The target is a PWI domain-containing protein from sordariomyceta.

Target sequence: MASSVDAKLLKSTKFPPEFNKKVDMQKVNAEVMKKWIAGKISEILGNDDDVVIELCFNLIEGARFPDIKTMQIQLTGFLDKDTAAFCKELWSLCLSAQSNPQGVPKELLEAKKLELIQEKVCSTLTLNVLPLTVT

Starting minibinder sequence: DLVDRLSVEQLERAFERLRVMFEREARERGLSSPRRRVRYIRRIFYYYRKFRREEGSVGAMKQLRRMALKAARRLGDDEALEIVRRVVNQ

All structures and changes in binding described here are predicted by computation; none has been measured.

## Ala60 and Leu64

What happens when binder Ala60 changes to Leu and Leu64 to Phe, both in helix 3?

Predicted binding is much weaker, so the starting design remains the parent sequence, on which the next variant is built. Ala60 originally rests against target Gln74 and Phe78, and Leu64 against target Leu55 and Phe78. The variant cannot be placed reliably on the target, perhaps because this patch lacks room for two larger side chains.

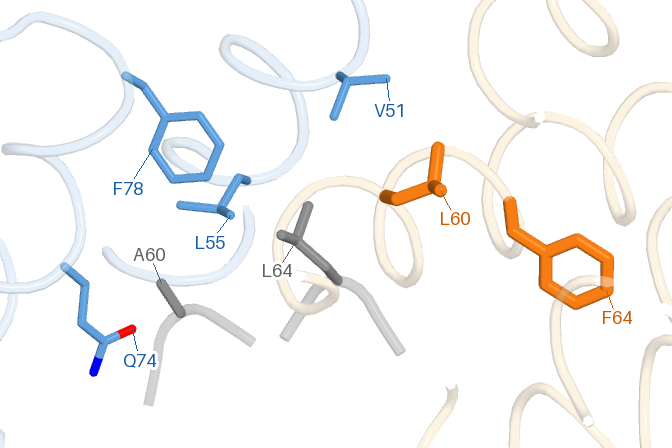
Ala60 to Leu and Leu64 to Phe on the parent's pose, with old side chains gray, new ones orange, and target Val51, Leu55, Gln74 and Phe78 blue. These views use one predicted model apiece and draw its polar contacts as dashes; only those that persist from model to model count as bonds in the text.

## Tyr47

How does changing Tyr47 to Trp in binder helix 2 affect the design?

It makes predicted binding far weaker and is dropped. The tyrosine hydrogen-bonds to target Asp49 and lies against Val51, Val52 and Phe78. Tryptophan yields no dependable bound structure; its larger ring and missing hydroxyl probably fit this partly polar, partly hydrophobic site poorly.

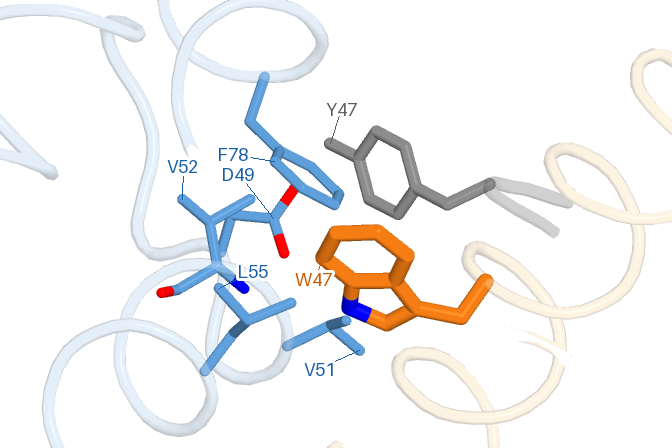
Tyr47 to Trp on the parent's pose, with target Asp49, Val51, Val52 and Phe78.

## Gly56

What does Gly56 to Leu do in the loop between binder helices 2 and 3?

Predicted binding is stronger, and this variant becomes the parent sequence. Glycine only grazes target Val5, whereas leucine also brushes Leu9, Thr76 and Gly77. Binder Lys50 settles against target Gly77, while binder Gln63 leaves target Leu59. The leucine may help by covering more surface, though its contacts are light.

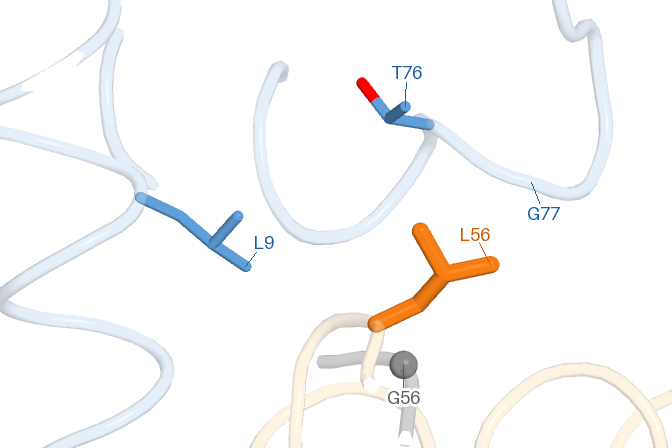
Gly56 to Leu beside target Leu9, Thr76 and Gly77.

## Glu55, Leu64 and Met67

What if binder loop residue Glu55 changes to Leu, with Leu64 to His and Met67 to Phe in helix 3?

The variant is set aside with much weaker predicted binding. In the parent sequence, Glu55 skims target Val5 and Leu9, Leu64 meets target Leu55 and Phe78, and Met67 spans target Val51, Glu54 and Leu55. No reliable complex emerges. Polar histidine or rigid phenylalanine could disturb this largely hydrophobic patch.

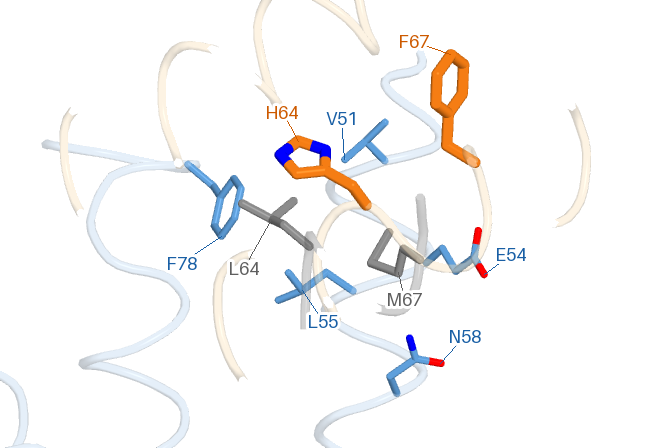
Met67 to Phe and Leu64 to His on the parent's pose, with target Val51, Glu54, Leu55 and Phe78.

## Met21 and Ser33

Do Met21 to Phe in binder helix 1 and Ser33 to Asp in the following loop matter?

Predicted binding is about the same, and neither is kept. These positions make no lasting contact with the target before or after mutation.

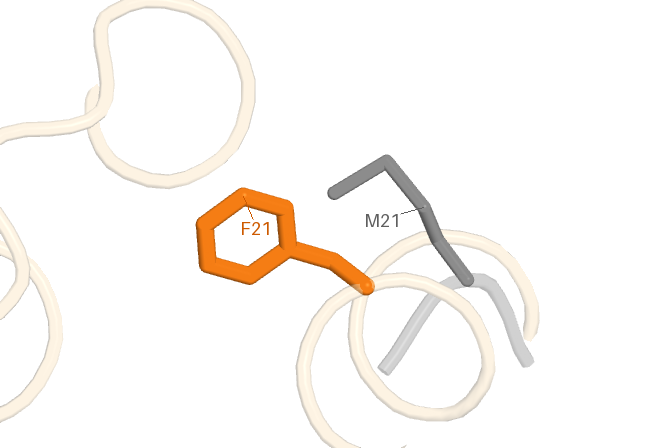
Met21 to Phe, with no target residue close enough to draw.

## Phe51 and Val58

How does the binder respond to Phe51 to Met in helix 2 and Val58 to Ile in helix 3?

Its predicted binding is weaker, so the parent sequence stands. Methionine still meets target Gly77 and Phe78 but loses Thr76. Isoleucine preserves valine's contacts with target Ser3, Val5 and Asp6. Binder Lys50 and Leu64 lose their packing against target Gly77 and Leu55, respectively, although binder Gln63 regains target Leu59. Looser packing overall may explain the result.

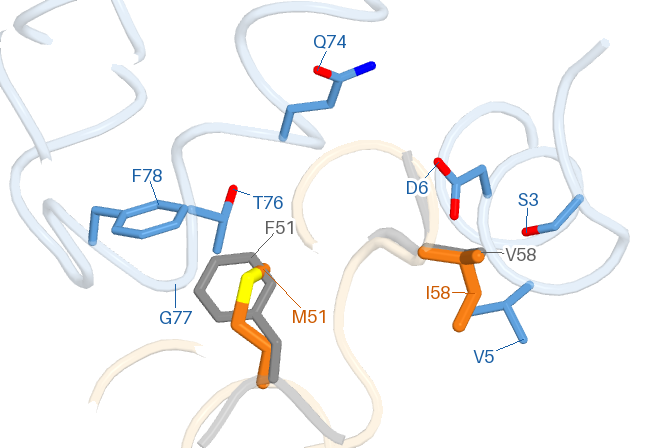
Val58 to Ile and Phe51 to Met, with target Ser3, Val5, Asp6, Thr76, Gly77 and Phe78.

## Lys62

What comes of Lys62 to Tyr in binder helix 3?

There is little change in predicted binding, and lysine stays. Although this helix lines the interface, neither side chain steadily engages the target.

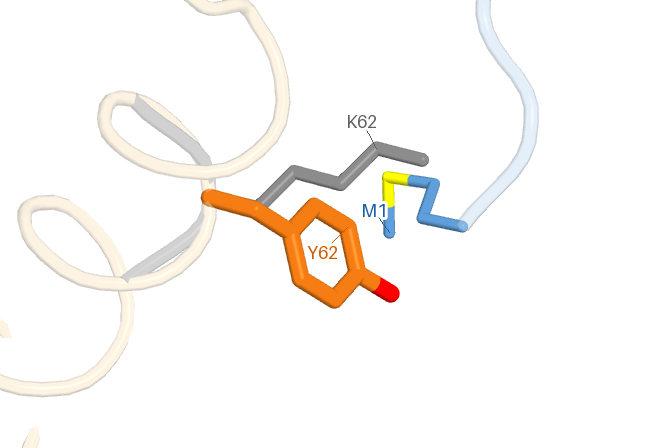
Lys62 to Tyr with target Met1.

## Tyr47, Gln63 and Met67

What is the combined effect of binder Tyr47 to Leu, Gln63 to Thr and Met67 to Phe?

Predicted binding is far weaker, and all three are discarded. Leucine cannot supply tyrosine's hydrogen bond to target Asp49, and the other mutations reshape side chains that lie against target Leu55. The variant's placement is uncertain, and no single mutation can be blamed.

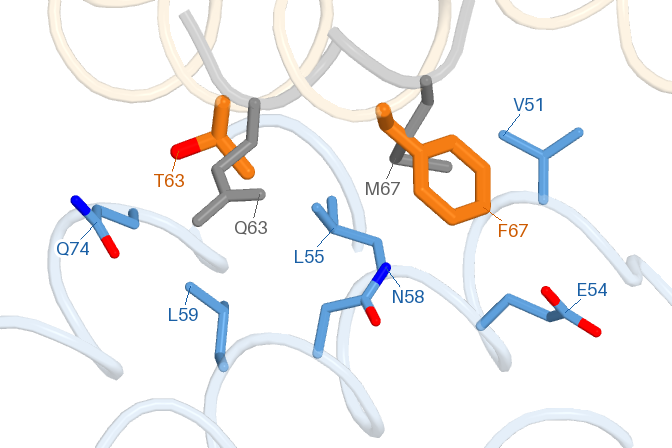
Met67 to Phe and Gln63 to Thr, with target Val51, Glu54, Leu55 and Leu59.

## Arg43 and Val58

How do Arg43 to Lys in binder helix 2 and Val58 to Ile fare together?

They leave predicted binding essentially unchanged and are not adopted. Lysine loses arginine's hydrogen bond to the backbone of target Asp48 but keeps the Asp49 salt bridge and Val51 contact, suggesting that positive charge matters more. Isoleucine again matches valine's contacts, which hints that Phe51 to Met was the costlier half of the earlier pair.

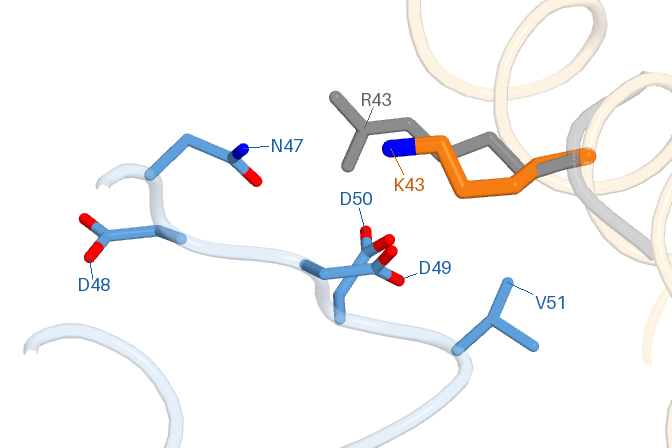
Arg43 to Lys near target Asp48, Asp49 and Val51.

## Glu12, Val20 and Arg65

What follows from Glu12 to Asp and Val20 to Glu in binder helix 1, plus Arg65 to Leu in helix 3?

Stronger predicted binding carries all three into the parent sequence. None of these positions steadily touches the target in either design. Elsewhere, binder Gln63 picks up target Leu59, and binder Lys70 forms a salt bridge with target Glu54. The effect may be indirect; the contacts do not reveal which mutation produces it.

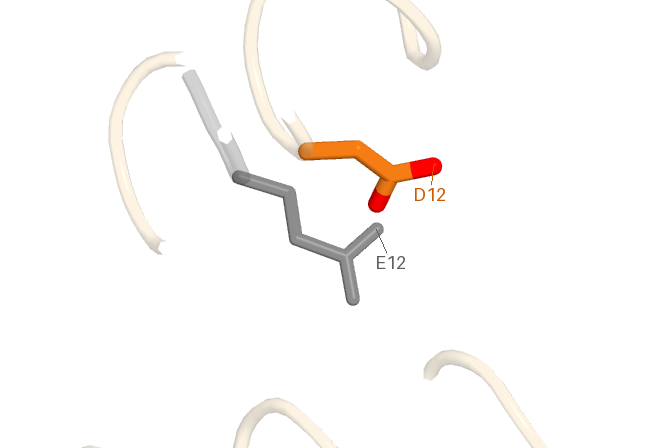
Glu12 to Asp, with the earlier binder laid onto the variant's pose and no target residue near enough to draw.

## Arg39 and Lys50

What happens with Arg39 to Leu and Lys50 to Glu in binder helix 2?

Predicted binding becomes much weaker, and the pair is dropped. Lys50 hydrogen-bonds to the backbone of target Gly77 and forms a salt bridge with target Asp80; glutamate does neither. Binder Ser57 also loses target Ile73 and Gln74, and binder Arg43 packs less against target Asp49. Position 39 has no steady contact either way, so charge reversal near Asp80 is the likelier cause.

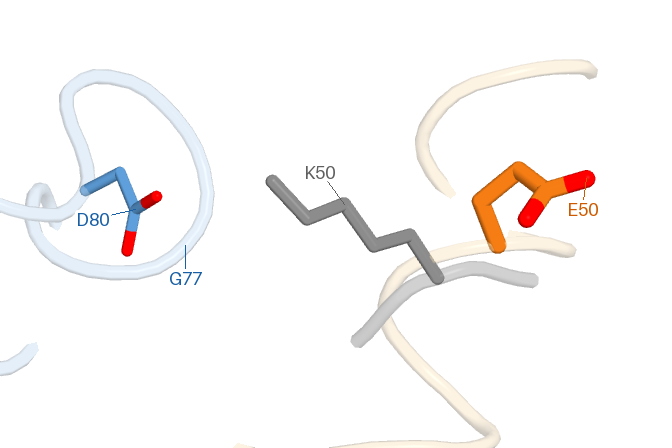
Lys50 to Glu with target Gly77 and Asp80.

## Leu56 and Leu64

How does the binder fare with Leu56 to Phe and Leu64 to Val?

Its predicted binding is far weaker, so both leucines stay. Phe56 retains only the glancing contact with target Val5. Val64 reaches target Phe78 but no longer Leu55, possibly because it is too short. Binder Glu54 also comes close to target Asp80, where like charges may repel.

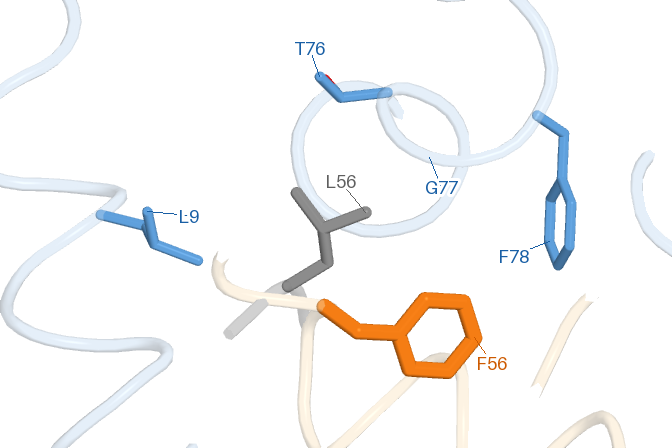
Leu56 to Phe with target Leu9, Thr76, Gly77 and Phe78.

## Arg49

Does Arg49 to Glu in binder helix 2 make a difference?

Predicted binding holds roughly level, and the parent sequence is retained. Neither residue has a regular partner on the target, which may be why this charge reversal is tolerated right beside binder Lys50.

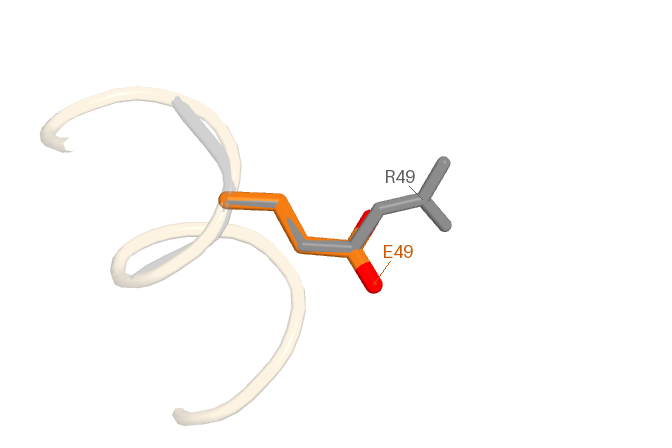
Arg49 to Glu, with no target residue within drawing range.

## Glu25 and Ala68

What do Glu25 to Arg in binder helix 1 and Ala68 to Leu in helix 3 bring?

Predicted binding is stronger, and both join the parent sequence. Neither position makes steady target contact before or after, so the contacts leave the gain unexplained. Leucine might fill out the binder's own packing, and added positive charge might suit the acidic target site.

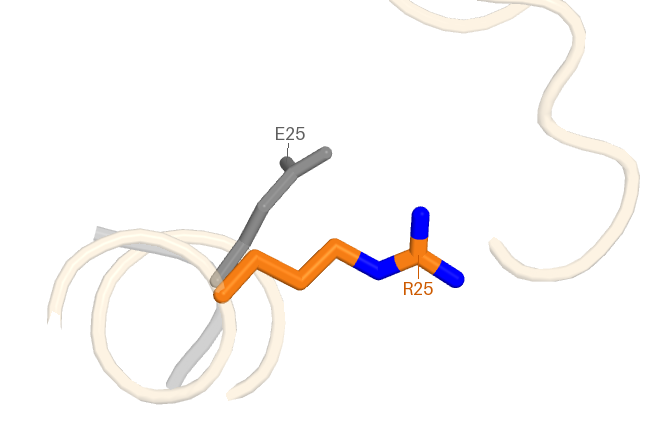
Glu25 to Arg, with no target residue close enough to show.

## Ile44, Val58 and Ala60

What if binder Ile44 changes to Thr, Val58 to Gln and Ala60 to Val?

The variant shows weaker predicted binding and is not kept. Thr44 only grazes target Val51, where isoleucine sat closely. Gln58 loses target Ser3 and Val5, along with the backbone hydrogen bond to Asp6. Val60 keeps target Gln74 and adds Phe78, but binder Lys50 loses its salt bridge and Ser57 its packing. Replacing hydrophobic contacts with polar side chains plausibly contributes.

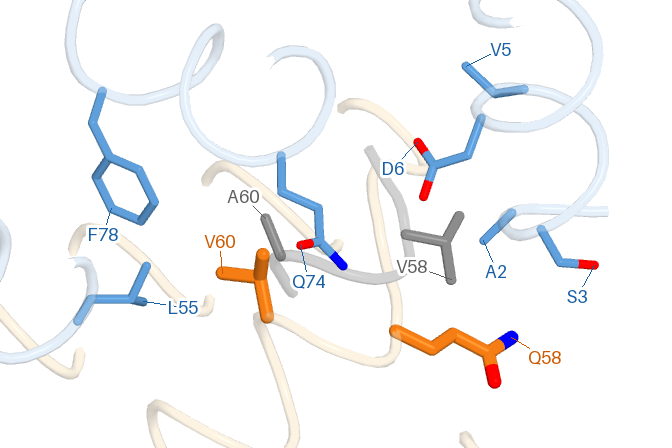
Ala60 to Val and Val58 to Gln, with target Ser3, Val5, Asp6, Gln74 and Phe78.

## Arg37, Ile44 and Leu56

How do binder Arg37 to Glu, Ile44 to Leu and Leu56 to Ile act together?

Predicted binding is weaker, leaving the parent sequence in place. Position 37 has no steady target contact, and Leu44 still meets target Val51. Ile56 presses closer to target Gly77 but gives up light contacts with Val5 and Leu9, while binder Leu64 loses target Leu55. Altered branching or reduced positive charge could be responsible.

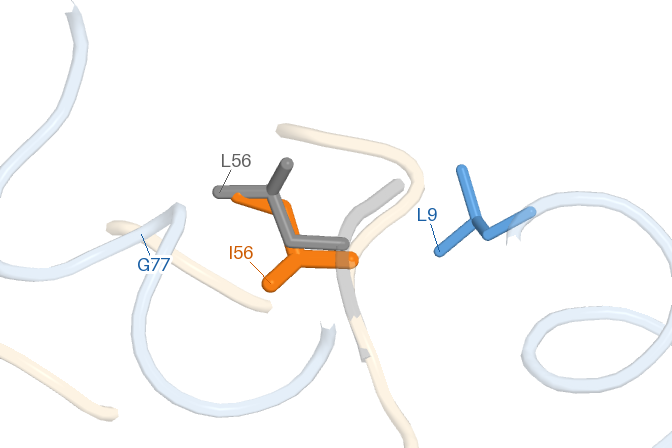
Leu56 to Ile with target Leu9 and Gly77.

## Lys70, Asp77 and Val88

What results from Lys70 to Arg in binder helix 3, Asp77 to Leu in the next loop and Val88 to Ala in helix 4?

Predicted binding hardly moves, and none is carried forward. Arg70 forms a salt bridge with target Glu54, which lysine only brushes in the current parent sequence; the other positions lack steady contacts. The bridge may add little because water competes for both charges.

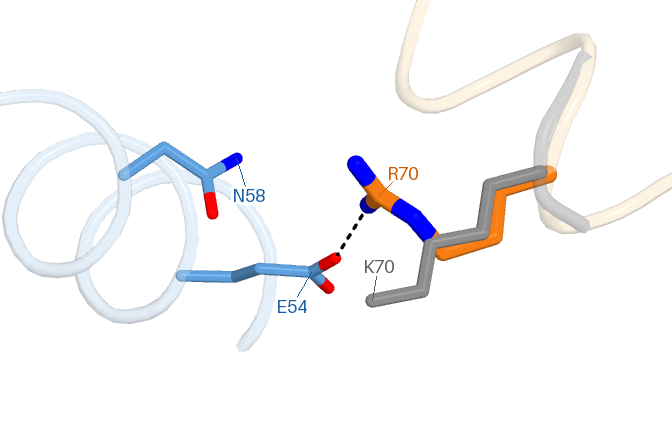
Lys70 to Arg with target Glu54 and Asn58.

## Tyr46 and Phe51

What is the effect of Tyr46 to Arg and Phe51 to Ile in binder helix 2?

With predicted binding about the same, the parent sequence stays. Neither residue at 46 steadily engages the target, while Ile51 keeps the contacts with target Gly77 and Phe78, so an aromatic ring seems dispensable here. Binder Ala60 gains target Phe78 as binder Leu64 loses target Leu55, changes that may offset each other.

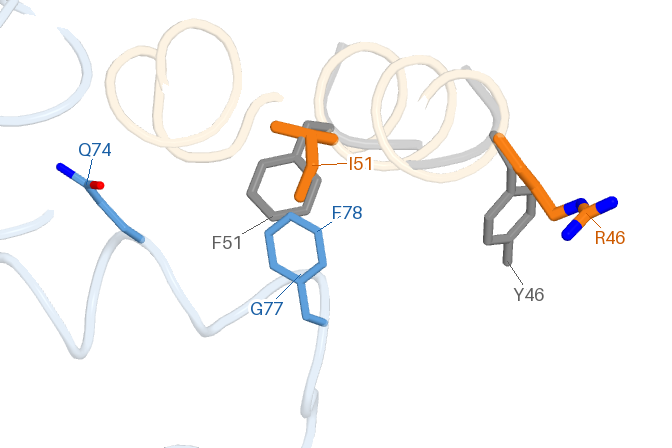
Phe51 to Ile and Tyr46 to Arg, with target Gln74, Gly77 and Phe78.

## Tyr40 and Tyr47

Where do Tyr40 to His and Tyr47 to Ala in binder helix 2 lead?

They give weaker predicted binding and are discarded. His40 keeps target Val51 but loses Asp50 and the hydrogen bond to target Glu54. Ala47 retains only target Phe78, giving up Asp49, Val51 and Val52. The binder shifts: its Leu56 takes over target Gly77 and Phe78 from Phe51, and its Val58 leaves target Val5. The tyrosines together appear to hold helix 2 in position.

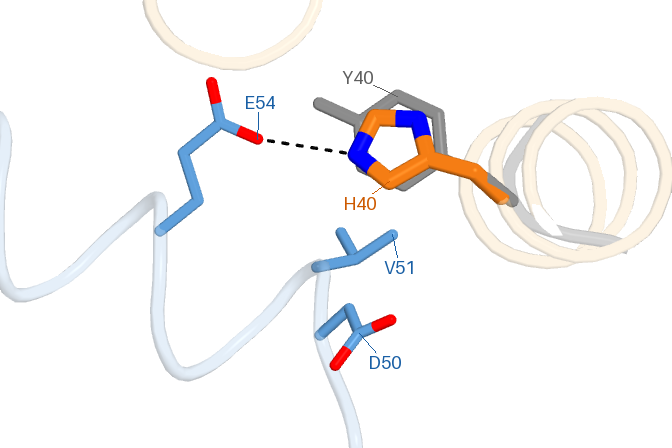
Tyr40 to His with target Asp50, Val51 and Glu54.

## What the target favors

The best design carries Glu12 to Asp, Val20 to Glu, Glu25 to Arg, Gly56 to Leu, Arg65 to Leu and Ala68 to Leu. Its predicted binding is much stronger than the starting design's, and its interface is modelled with confidence.

Its sequence: DLVDRLSVEQLDRAFERLREMFERRARERGLSSPRRRVRYIRRIFYYYRKFRREELSVGAMKQLLRMLLKAARRLGDDEALEIVRRVVNQ

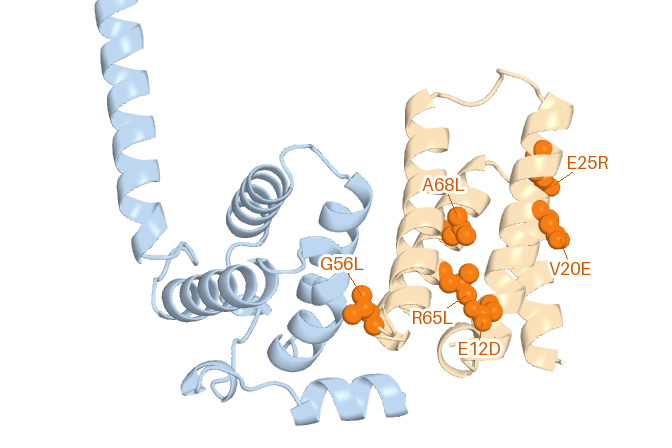
The whole final complex, with the target pale blue, the binder pale orange and side chains that differ from the start as orange spheres.

The predictions favor a hydrophobic face covering target Val51, Leu55 and Phe78, supplied by binder Ile44, Tyr47, Phe51, Leu64 and Met67. Tyr40 and Tyr47 combine packing with hydrogen bonds to target Glu54 and Asp49. Around this face, positive side chains suit the target's acids: binder Arg36 pairs with Asp50, Arg43 (or lysine) with Asp49, and Lys50 with Asp80.

Binder Ser57 and the backbone of Val58 and Gly59 hydrogen-bond to target Asp6. Nearby, the models favor leucine at binder position 56 and valine or isoleucine at 58. Positions outside the interface also deserve attention, since most retained mutations lie there.

The predictions argue against replacing binder Tyr47, especially with tryptophan. Replacing Leu64, enlarging Ala60, putting phenylalanine at 67, making 50 acidic, or making 44 and 58 polar also accompanies weaker predicted binding, though these mutations appear only in combinations.